User: Which surface does this nanobody cover on the FAD-binding PCMH-type domain of Legionella pneumophila UDP-N-acetylenolpyruvoylglucosamine reductase?

Target: VGGPAARLYKPANIDDLALFLSRLPFDEPLLWLGLGSNSLIRDGGFSGTVILTQGCLKEMTLLSDNCIRVEAGVSCASMARFSARNNLSGGEFWAGIPGTMGGALRMNAGCHGGETWQSVIEVQTINRRGEIRTRKPEEFEVAYRHVAGLGDEWFISAKLQLSPG

Starting nanobody: QVQLQESGGGLVQAGGSLRLSCAASGQTSSIDAMGWFRQAPGKEREFVALIILRDGSAYYADSVQGRFTISRDNAETTVYLQMNSLKPEDTAVYYCAALEPVPSVDDKPKSYWGQGTQVTVSS

Predicted starting complex, target first:
């Protein structure tokens, strides 16, 4: 039965996402699914793309100097467990935050014991052309439940500074 | 090939409720998401709700958040849309959609659509 062509896309990794977006027609409607998704399906309906990030983009990497690189699709609860498993402190509050680290970055999510941007030392963002930027916290206005300065981009990863034991 | 059959539409007064159903049949094993889109006269088809079949994660358009609930029956590849607190602007033909993921923008979109079911909300 005839209907608009709709594409479901599940990124395999950040490089795959960047390549996908770089080849997408600029005016194609995007619908990002996950915490912080605000994309609308645009006029042309036939070519709308749904991007699923939760459960995708889920890498966490322990770095030197008690840092963790976390991708936006990782749940906050998983981040808290990963931090504890690696004998790092300062991330316990993420256990009380629903949703993904990408959503937590977008809203400076927090609860008793902290808020997300306290730990952020850099982020990666991507725009709809698939261009990735590394940005520093001073480029953003961050306050209680508020993050401005992102523009027409999405958070895809963050480097977080935590404390030993 | 996947076939979708909607049911449950009708006429309802504002503030009322309806429950839509969509049953998928055929080669359904590669369907990863199912959901609902709607189209009012003279307007383009717009997103309403989507559920990921593997884990039950649900997503909603801002205009229906808090009023509509999408759910699924795992055994039958059937999804439901419970529509509460209906408003006249919810009047539309509601289409069930099933989506199969594609890895690249070069791949032909793999979406399947039902014939639609009319929902009319009178004031």
């Amino acid at each position: 039965v005839g209907g608009p062509a709709a594409r479901l896309y599940k990124p395999a990794n950040i490089d795959d996402l960047a390549l996908f977006l770089s080849r997408l027609p600029f005016d194609e409607p995007l619908l990002w699914l996950g915490l912080g998704s605000n994309s609308l399906i645009r006029d042309g309906g036939f070519s709308g793309t749904v991007i699923l990030t939760q459960g995708c983009l889920k890498e966490m990497t322990l770095l030197s100097d008690n840092c963790i690189r976390v991708e936006a699709g990782v749940s906050c609860a998983s981040m808290a467990r990963f931090s504890a498993r690696n004998n790092l402190s300062g991330g316990e509050f993420w256990a009380g935050i629903p949703g993904t680290m990408g959503g937590a970055l977008r809203m400076n999510a927090g609860c008793h014991g902290g808020e997300t941007w306290q730990s952020v030392i850099e982020v990666q963002t991507i725009n709809r052309r698939g261009e990735i930027r590394t940005r520093k916290p001073e480029e953003f206005e961050v306050a209680y439940r508020h993050v401005a300065g992102l523009g027409d981009e999405w958070f895809i990863s963050a480097k977080l500074q935590l404390s030993p034991g | 090939q996947v076939q979708l059959q909607e049911s449950g539409g009708g006429l309802v007064q504002a503030g009322g409720s309806l429950r839509l159903s969509c049953a998928a049949s055929g080669q359904t094993s590669s369907i990863d998401a199912m959901g609902w889109f709607r189209q009012a006269p003279g307007k383009e088809r717009e997103f309403v709700a989507l559920i990921i079949l593997r884990d039950g994660s649900a997503y909603y358009a801002d205009s229906v958040q808090g009023r509509f609930t999408i759910s699924r029956d795992n055994a039958e590849t059937t999804v439901y849309l419970q529509m509460n607190s209906l408003k006249p602007e919810d009047t539309a033909v509601y289409y069930c959609a099933a989506l199969e993921p594609v890895p690249s923008v070069d791949d032909k979109p793999k979406s399947y659509w039902g014939q639609g079911t009319q929902v009319t909300v009178s004031s």

Model: It covers the target strand around Arg7 and Leu8, the loop before it, and a helix bearing Phe20 and Arg23, mostly through CDR3. CDR2 rests on target Leu33 and Leu52, while CDR1's Asp32 forms a salt bridge with target Lys10. Numbering is sequential along each chain, with no antibody scheme.

Every structure and outcome here is a computed view of the interface rather than a laboratory measurement. Each variant is built on and compared with the parent, the best design so far.

User: What is the expected outcome of L50A+P101W+S104L?

Model: Binding is likely much impaired. In the parent, Pro101 sits against target Leu8 and Lys10, while binder Leu50 and Ser104 only graze the surface. The variant has no reliable placement, so its contacts cannot show which swap is responsible.

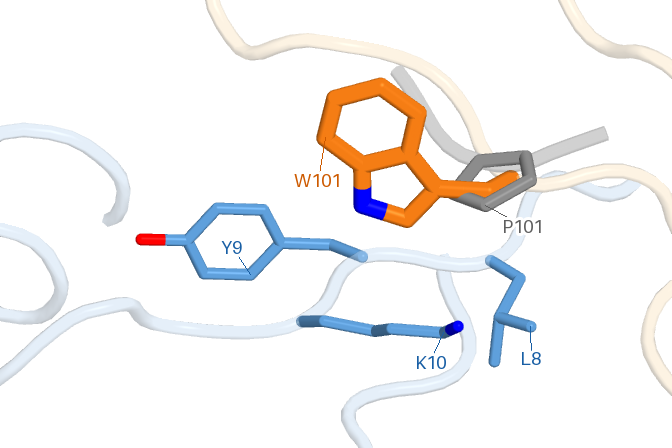
P101W beside target Leu8, Tyr9 and Lys10, with the old side chain gray, the new one orange and target residues blue. Dashes in these pictures mark polar contacts in a single prediction; the discussion ignores those that don't recur across predictions.

User: Is L50W+E100F+D107F better, worse or the same as the parent?

Model: Far worse, by prediction. Aromatic rings replace three side chains that make only glancing contact, and CDR3 loses two negative charges. No convincing complex emerges, suggesting that a light contact need not mean room for a ring.

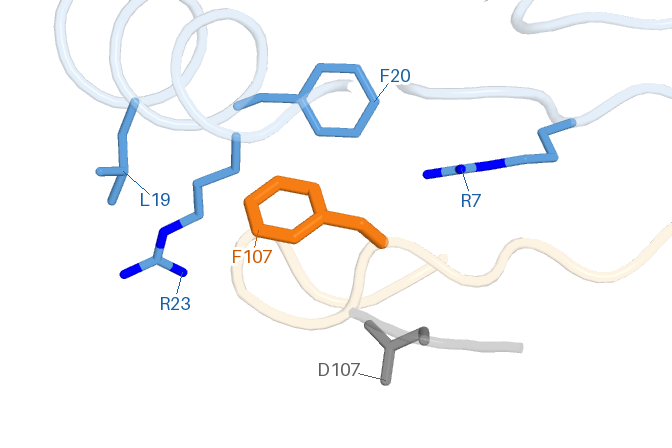
D107F with target Arg7, Leu19, Phe20 and Arg23.

User: Is L50I+R54S likely to harm binding?

Model: No, it is likely beneficial, and this becomes the parent. In CDR2, Leu50 only brushes target Leu33 and Val50, whereas Ile50 packs against that leucine, perhaps because it branches closer to the backbone. Binder Ser54 grazes target Lys10, where the arginine has no steady partner. Binder Leu99 also gains contact with target Val50, and binder Glu44 with target Gly44. Either swap could account for the gain.

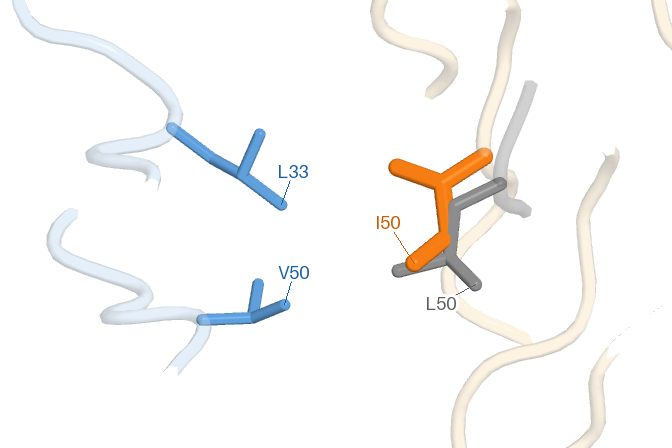
L50I with target Leu33 and Val50.

User: Can P103I+S104L+S111Y out-bind the parent?

Model: No, it is predicted to fall far short. The parent's Pro103 and Ser104 hardly engage the target, while its Ser111 hydrogen-bonds to the backbone of target Ala6. With all three CDR3 residues enlarged, the binding mode is uncertain and the cause remains open.

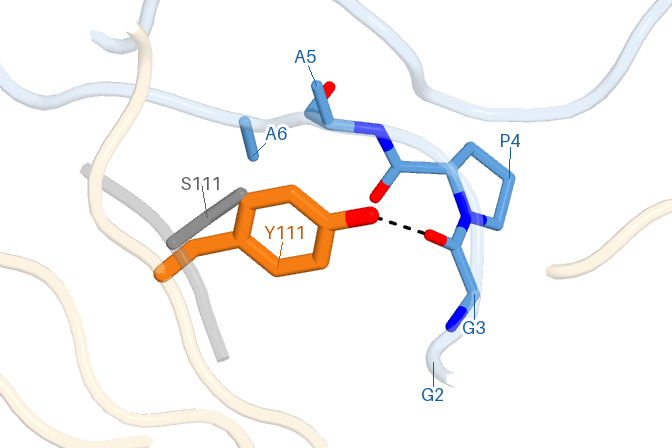
S111Y with the target stretch from Gly2 to Ala6.

User: How is L99F+D107T+K110Y expected to compare?

Model: It is likely severely impaired. The parent's Leu99 nestles against target Leu8 and Val50, while the other two positions are peripheral. Phenylalanine may fit that hydrophobic spot poorly, but there is no dependable structure to confirm it.

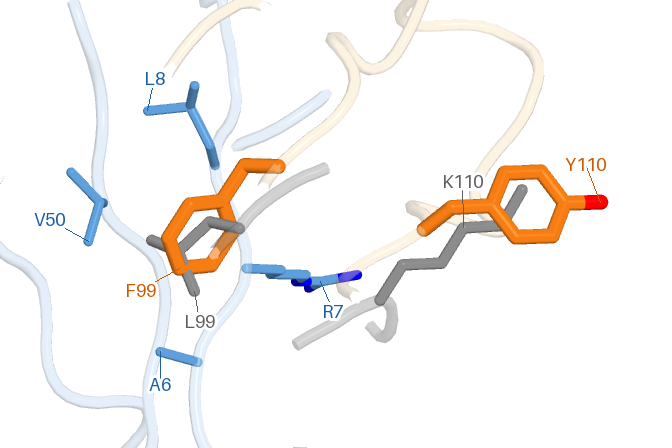
L99F and K110Y with target Ala6, Arg7, Leu8 and Val50.

User: Does Y59W+D106M come out better, worse or the same?

Model: Worse, in the prediction. Binder Trp59 keeps tyrosine's packing against target Leu33, Gly34 and Leu52 but loses its hydrogen bond to target Gln54. Neutral Met106 cannot replace the aspartate's salt bridge to target Arg23. Either polar loss could matter, even though binder Ser57 picks up a bond to target Gln54.

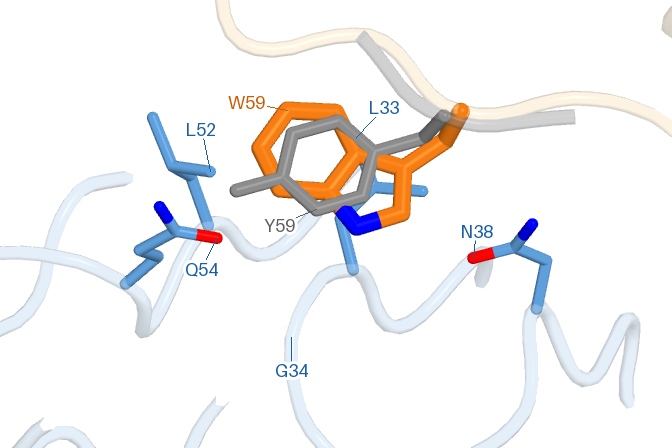
Y59W with target Leu33, Gly34, Leu52 and Gln54.

User: Would A33T+L99V be harmful?

Model: Yes, likely very harmful. In the parent, CDR1's Ala33 skims target Leu8, and CDR3's Leu99 packs against it. Threonine adds bulk and valine shortens the reach, either of which might spoil the fit, but the variant cannot be placed reliably.

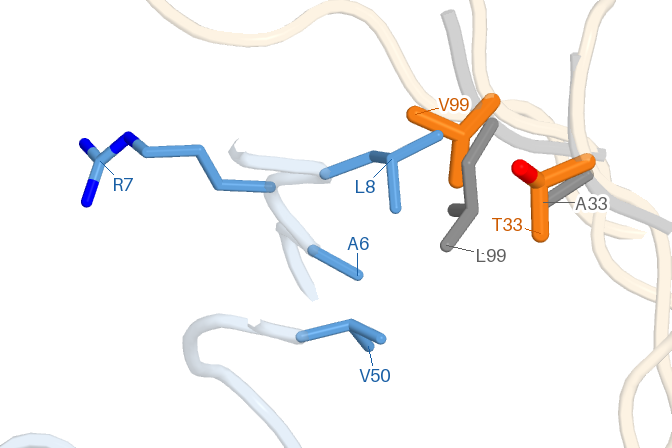
L99V and A33T laid onto the parent's pose, with target Ala6, Arg7, Leu8 and Val50.

User: Can I52L+P101T+P109E beat the parent?

Model: No, it is expected to fall short. The new leucine still meets target Leu52, and the glutamate keeps proline's contacts with target Ala5 through Arg7. Binder Thr101, however, loses target Leu8, and the salt bridge from binder Asp32 to target Lys10 disappears. Removing two prolines may loosen CDR3.

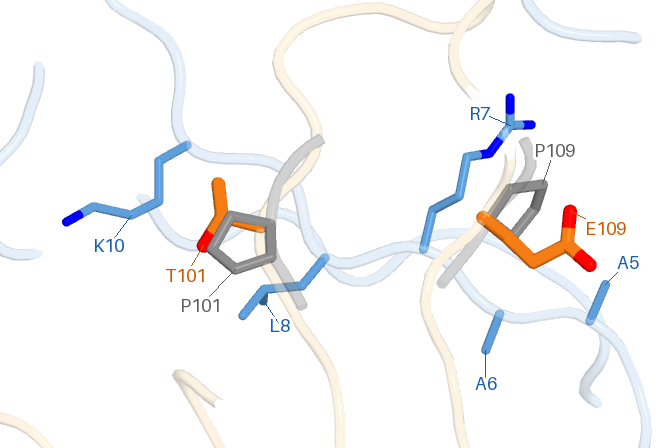
P109E and P101T with target Ala5 through Leu8 and Lys10.

User: What is the outlook for P101W+S104D+V105Y?

Model: Binding is likely greatly impaired. Binder Trp101 adds target Tyr9 and Leu52 to proline's contacts, Asp104 turns a faint contact into a salt bridge with target Arg23, and Tyr105 trades valine's packing on that arginine for target Arg7 and Pro25. Elsewhere, binder Asp32 loses target Lys10 and binder Ile50 loses target Leu33. The local gains seem to come at the expense of the wider fit.

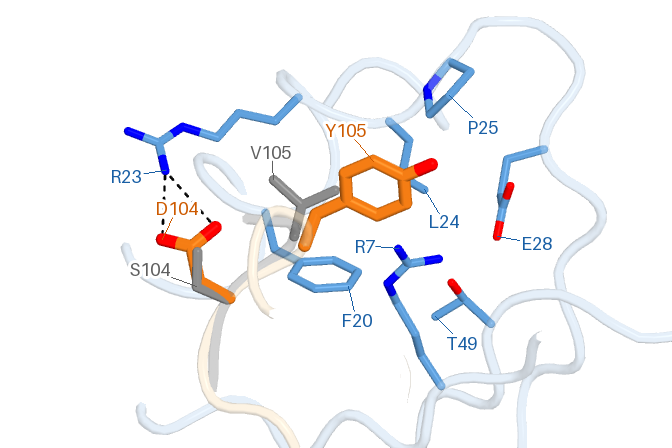
V105Y and S104D with target Arg7, Phe20, Arg23, Leu24 and Pro25.

User: Is S104M+V105W+S111F better, worse or about level?

Model: It is computed to be far worse. The parent's compact Val105 fits against target Phe20, Arg23 and Leu24, and its Ser111 bonds to the backbone of target Ala6. Tryptophan may crowd the first site, and phenylalanine has no hydroxyl for the second. Without a trustworthy pose, these remain guesses.

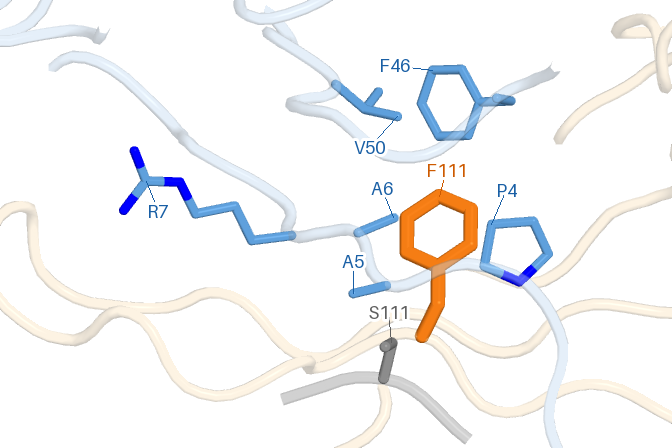
S111F with target Pro4 through Arg7, Phe46 and Val50.

User: Is S54Y+V105P+S111Y likely to hurt?

Model: No, it likely helps, and it becomes the parent. Binder Tyr54 lies against target Gln54 and Gly55, where serine only grazes target Lys10. Binder Pro105 keeps valine's packing and adds a backbone hydrogen bond to target Arg7, while binder Tyr111 retains the bond to target Ala6.

The nanobody also shifts: its Phe47 gains target Ile41 and Phe46, and its Arg45 gives up a backbone bond to the latter. Added CDR2 packing and a stiffer CDR3 could both contribute.

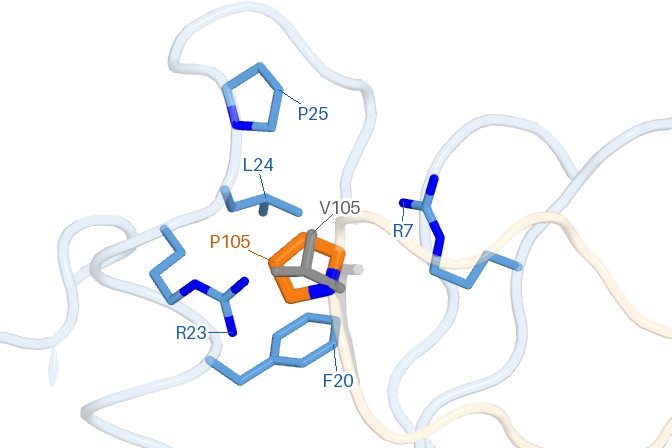
V105P with target Arg7, Phe20, Arg23, Leu24 and Pro25.

User: Can S30G+I50L+A58L out-bind that parent?

Model: Yes, it is predicted to, and all three swaps carry forward. The contacts do not explain why. Before and after, binder position 30 has no steady partner, position 50 packs against target Phe46, and position 58 just brushes target Ser39.

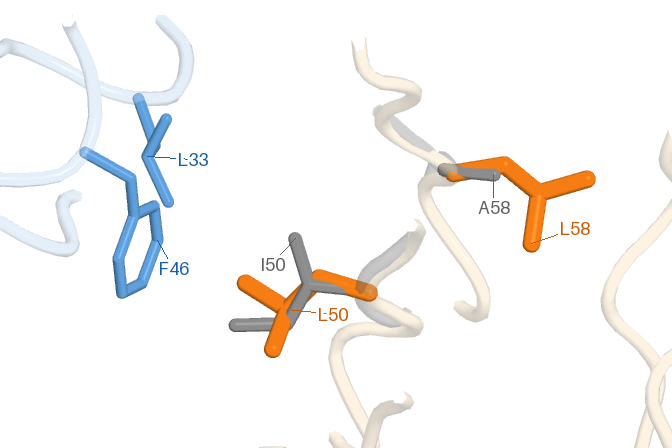
I50L and A58L with target Leu33 and Phe46.

User: What should I expect from Y54D+L58I?

Model: Likely much weaker binding. Binder Tyr54 covers target Gln54 and Gly55 and hydrogen-bonds to target Lys58. Aspartate might seem a good partner for that lysine, but neither new residue makes a lasting contact. The nanobody moves, and its Phe47 and Leu50 leave target Phe46, suggesting that the tyrosine helps hold the orientation.

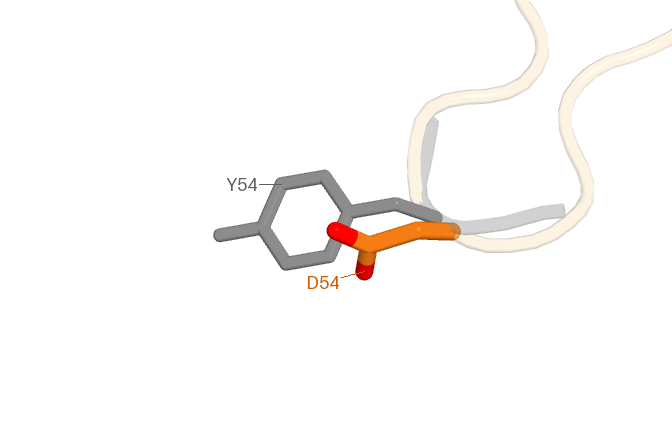
Y54D with the parent laid onto the variant's pose and no target residue near enough to draw.

User: Is P101A+P105A+Y111S better, worse or unchanged?

Model: Far worse, as modelled. Binder Ala101 keeps target Leu8 but loses proline's contacts with Tyr9 and Lys10. Binder Ala105 retains its packing without the backbone bond to target Arg7, and Ser111 still bonds to target Ala6. Binder Tyr54 also loses its packing, so changes in CDR3 appear to reach CDR2.

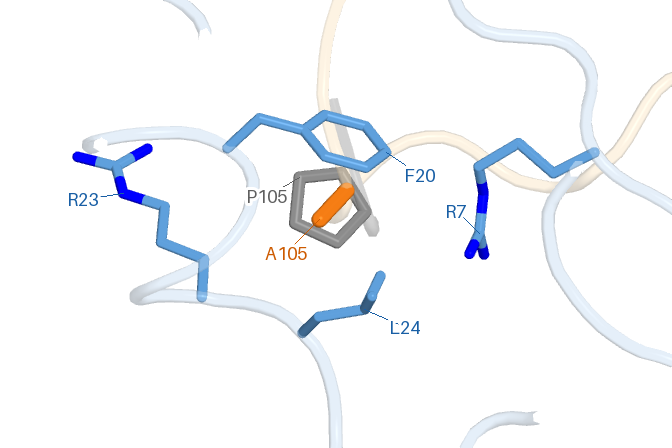
P105A with target Arg7, Phe20, Arg23 and Leu24.

User: Is Y54F+S57R+L99V likely to be detrimental?

Model: Yes, likely strongly so. The binder loses the hydroxyl that bonds to target Lys58, gains a long charged side chain near target Gln54, and shortens its reach toward target Leu8 and Phe46. No credible docking results, so these effects cannot be separated.

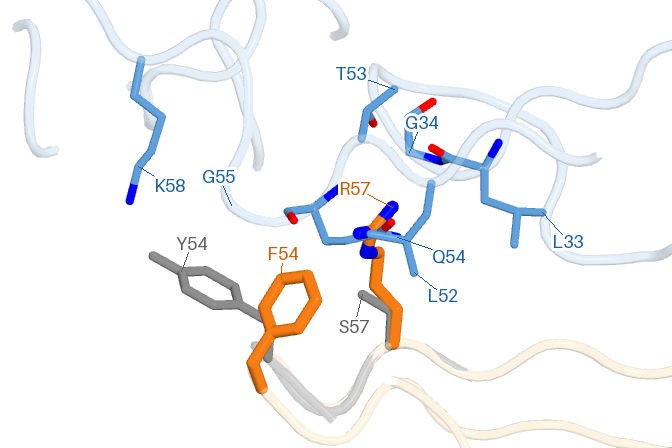
Y54F and S57R laid onto the parent's pose, with target Leu52 through Gly55 and Lys58.

User: Could D55T+D107E+Y111K outdo the parent?

Model: No, its predicted binding falls far behind. In the parent, Asp55 touches target Gln54, Asp107 bonds through its backbone to target Arg7, and Tyr111 packs against and bonds to target Ala6. The swaps alter charge or length at each site, but the variant's placement is too uncertain to show what gives way.

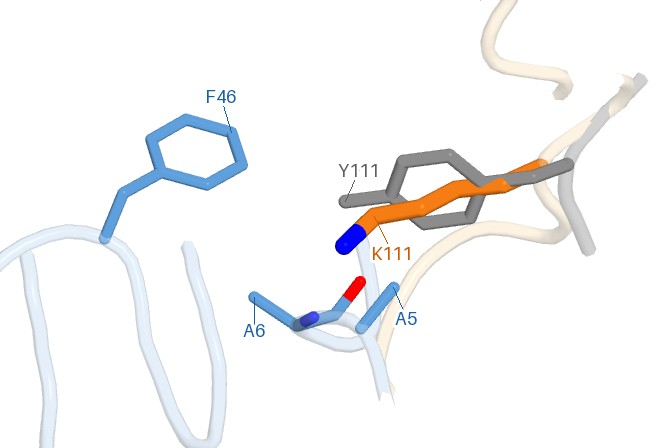
Y111K with target Ala5, Ala6 and Phe46.

User: How is L50I+Y59R+P103S expected to fare?

Model: It is likely heavily impaired. Binder positions 50 and 103 keep their contacts. Binder Tyr59, though, packs against target Leu33 and Ser39 and bonds to target Gly34 and Gln54, whereas arginine goes to target Leu31 and Gly45 in a shifted pose. Losing that ring and hydroxyl is a plausible cause, although the swap is not isolated.

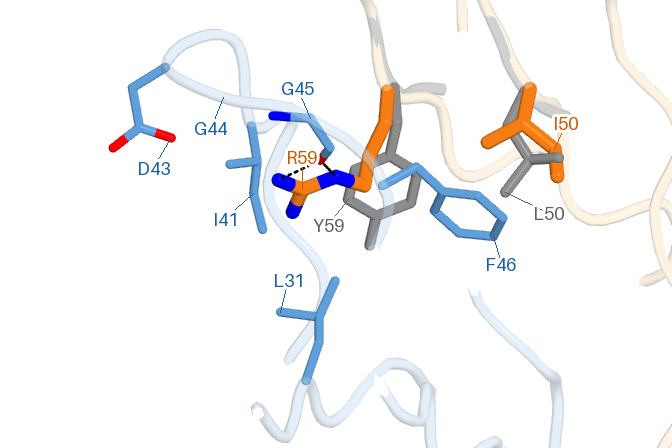
Y59R and L50I with the parent laid onto the variant's pose, near target Leu31, Ile41, Gly45 and Phe46.

User: Is P105V+Y111S better, worse or the same?

Model: Far worse, according to the prediction. Both positions return to their starting residues and keep their local contacts. Yet the nanobody shifts toward target Pro4, its Leu50 leaves target Phe46, and its Ile52 and Tyr54 lose their packing against target Gln54. The proline, the tyrosine at 111 or both may therefore help set the overall orientation.

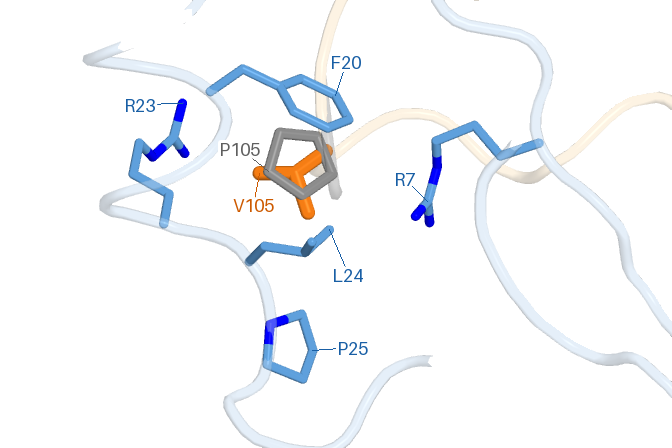
P105V with target Arg7, Phe20, Arg23, Leu24 and Pro25.

User: Which design comes out best, and what does this target want?

Model: The best carries S30G+R54Y+A58L+V105P+S111Y, with position 50 back at leucine. It is predicted to bind far better than the start, with a confidently modelled interface.

Final nanobody: QVQLQESGGGLVQAGGSLRLSCAASGQTSGIDAMGWFRQAPGKEREFVALIILYDGSLYYADSVQGRFTISRDNAETTVYLQMNSLKPEDTAVYYCAALEPVPSPDDKPKYYWGQGTQVTVSS

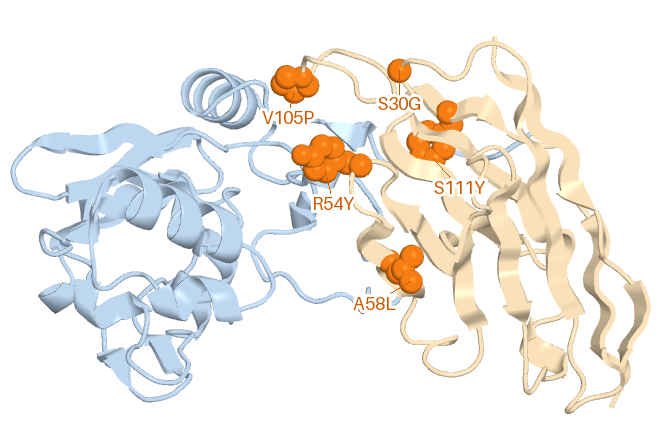
The whole final complex, with the target pale blue, the binder pale orange and side chains that differ from the start as orange spheres.

The predictions favor a proline-rich CDR3 that follows the target strand. Binder Leu99 and Pro101 cover target Leu8, Val102 pairs with its backbone, and Pro109 lies along target Ala5 through Arg7. Binder Pro105, against target Phe20, Arg23 and Leu24, is favored together with Tyr111, which bonds to target Ala6.

In CDR2, they favor tyrosines at 54 and 59, which combine packing with hydrogen bonding around target Gly34, Gln54 and Lys58. The binder's hydrophobic Phe37, Phe47, Leu50 and Leu99 gather around target Phe46. Its Tyr60 and Asp62 make backbone bonds to the target loop carrying Ser39 and Ile41, and its Asp32 supplies a negative charge for target Lys10.

They disfavor adding several bulky residues at glancing contacts, resizing binder Leu99, replacing binder Pro101, or exchanging those CDR2 tyrosines for charged residues. Because every variant combines swaps, these preferences are firmer for the combinations than for any single position.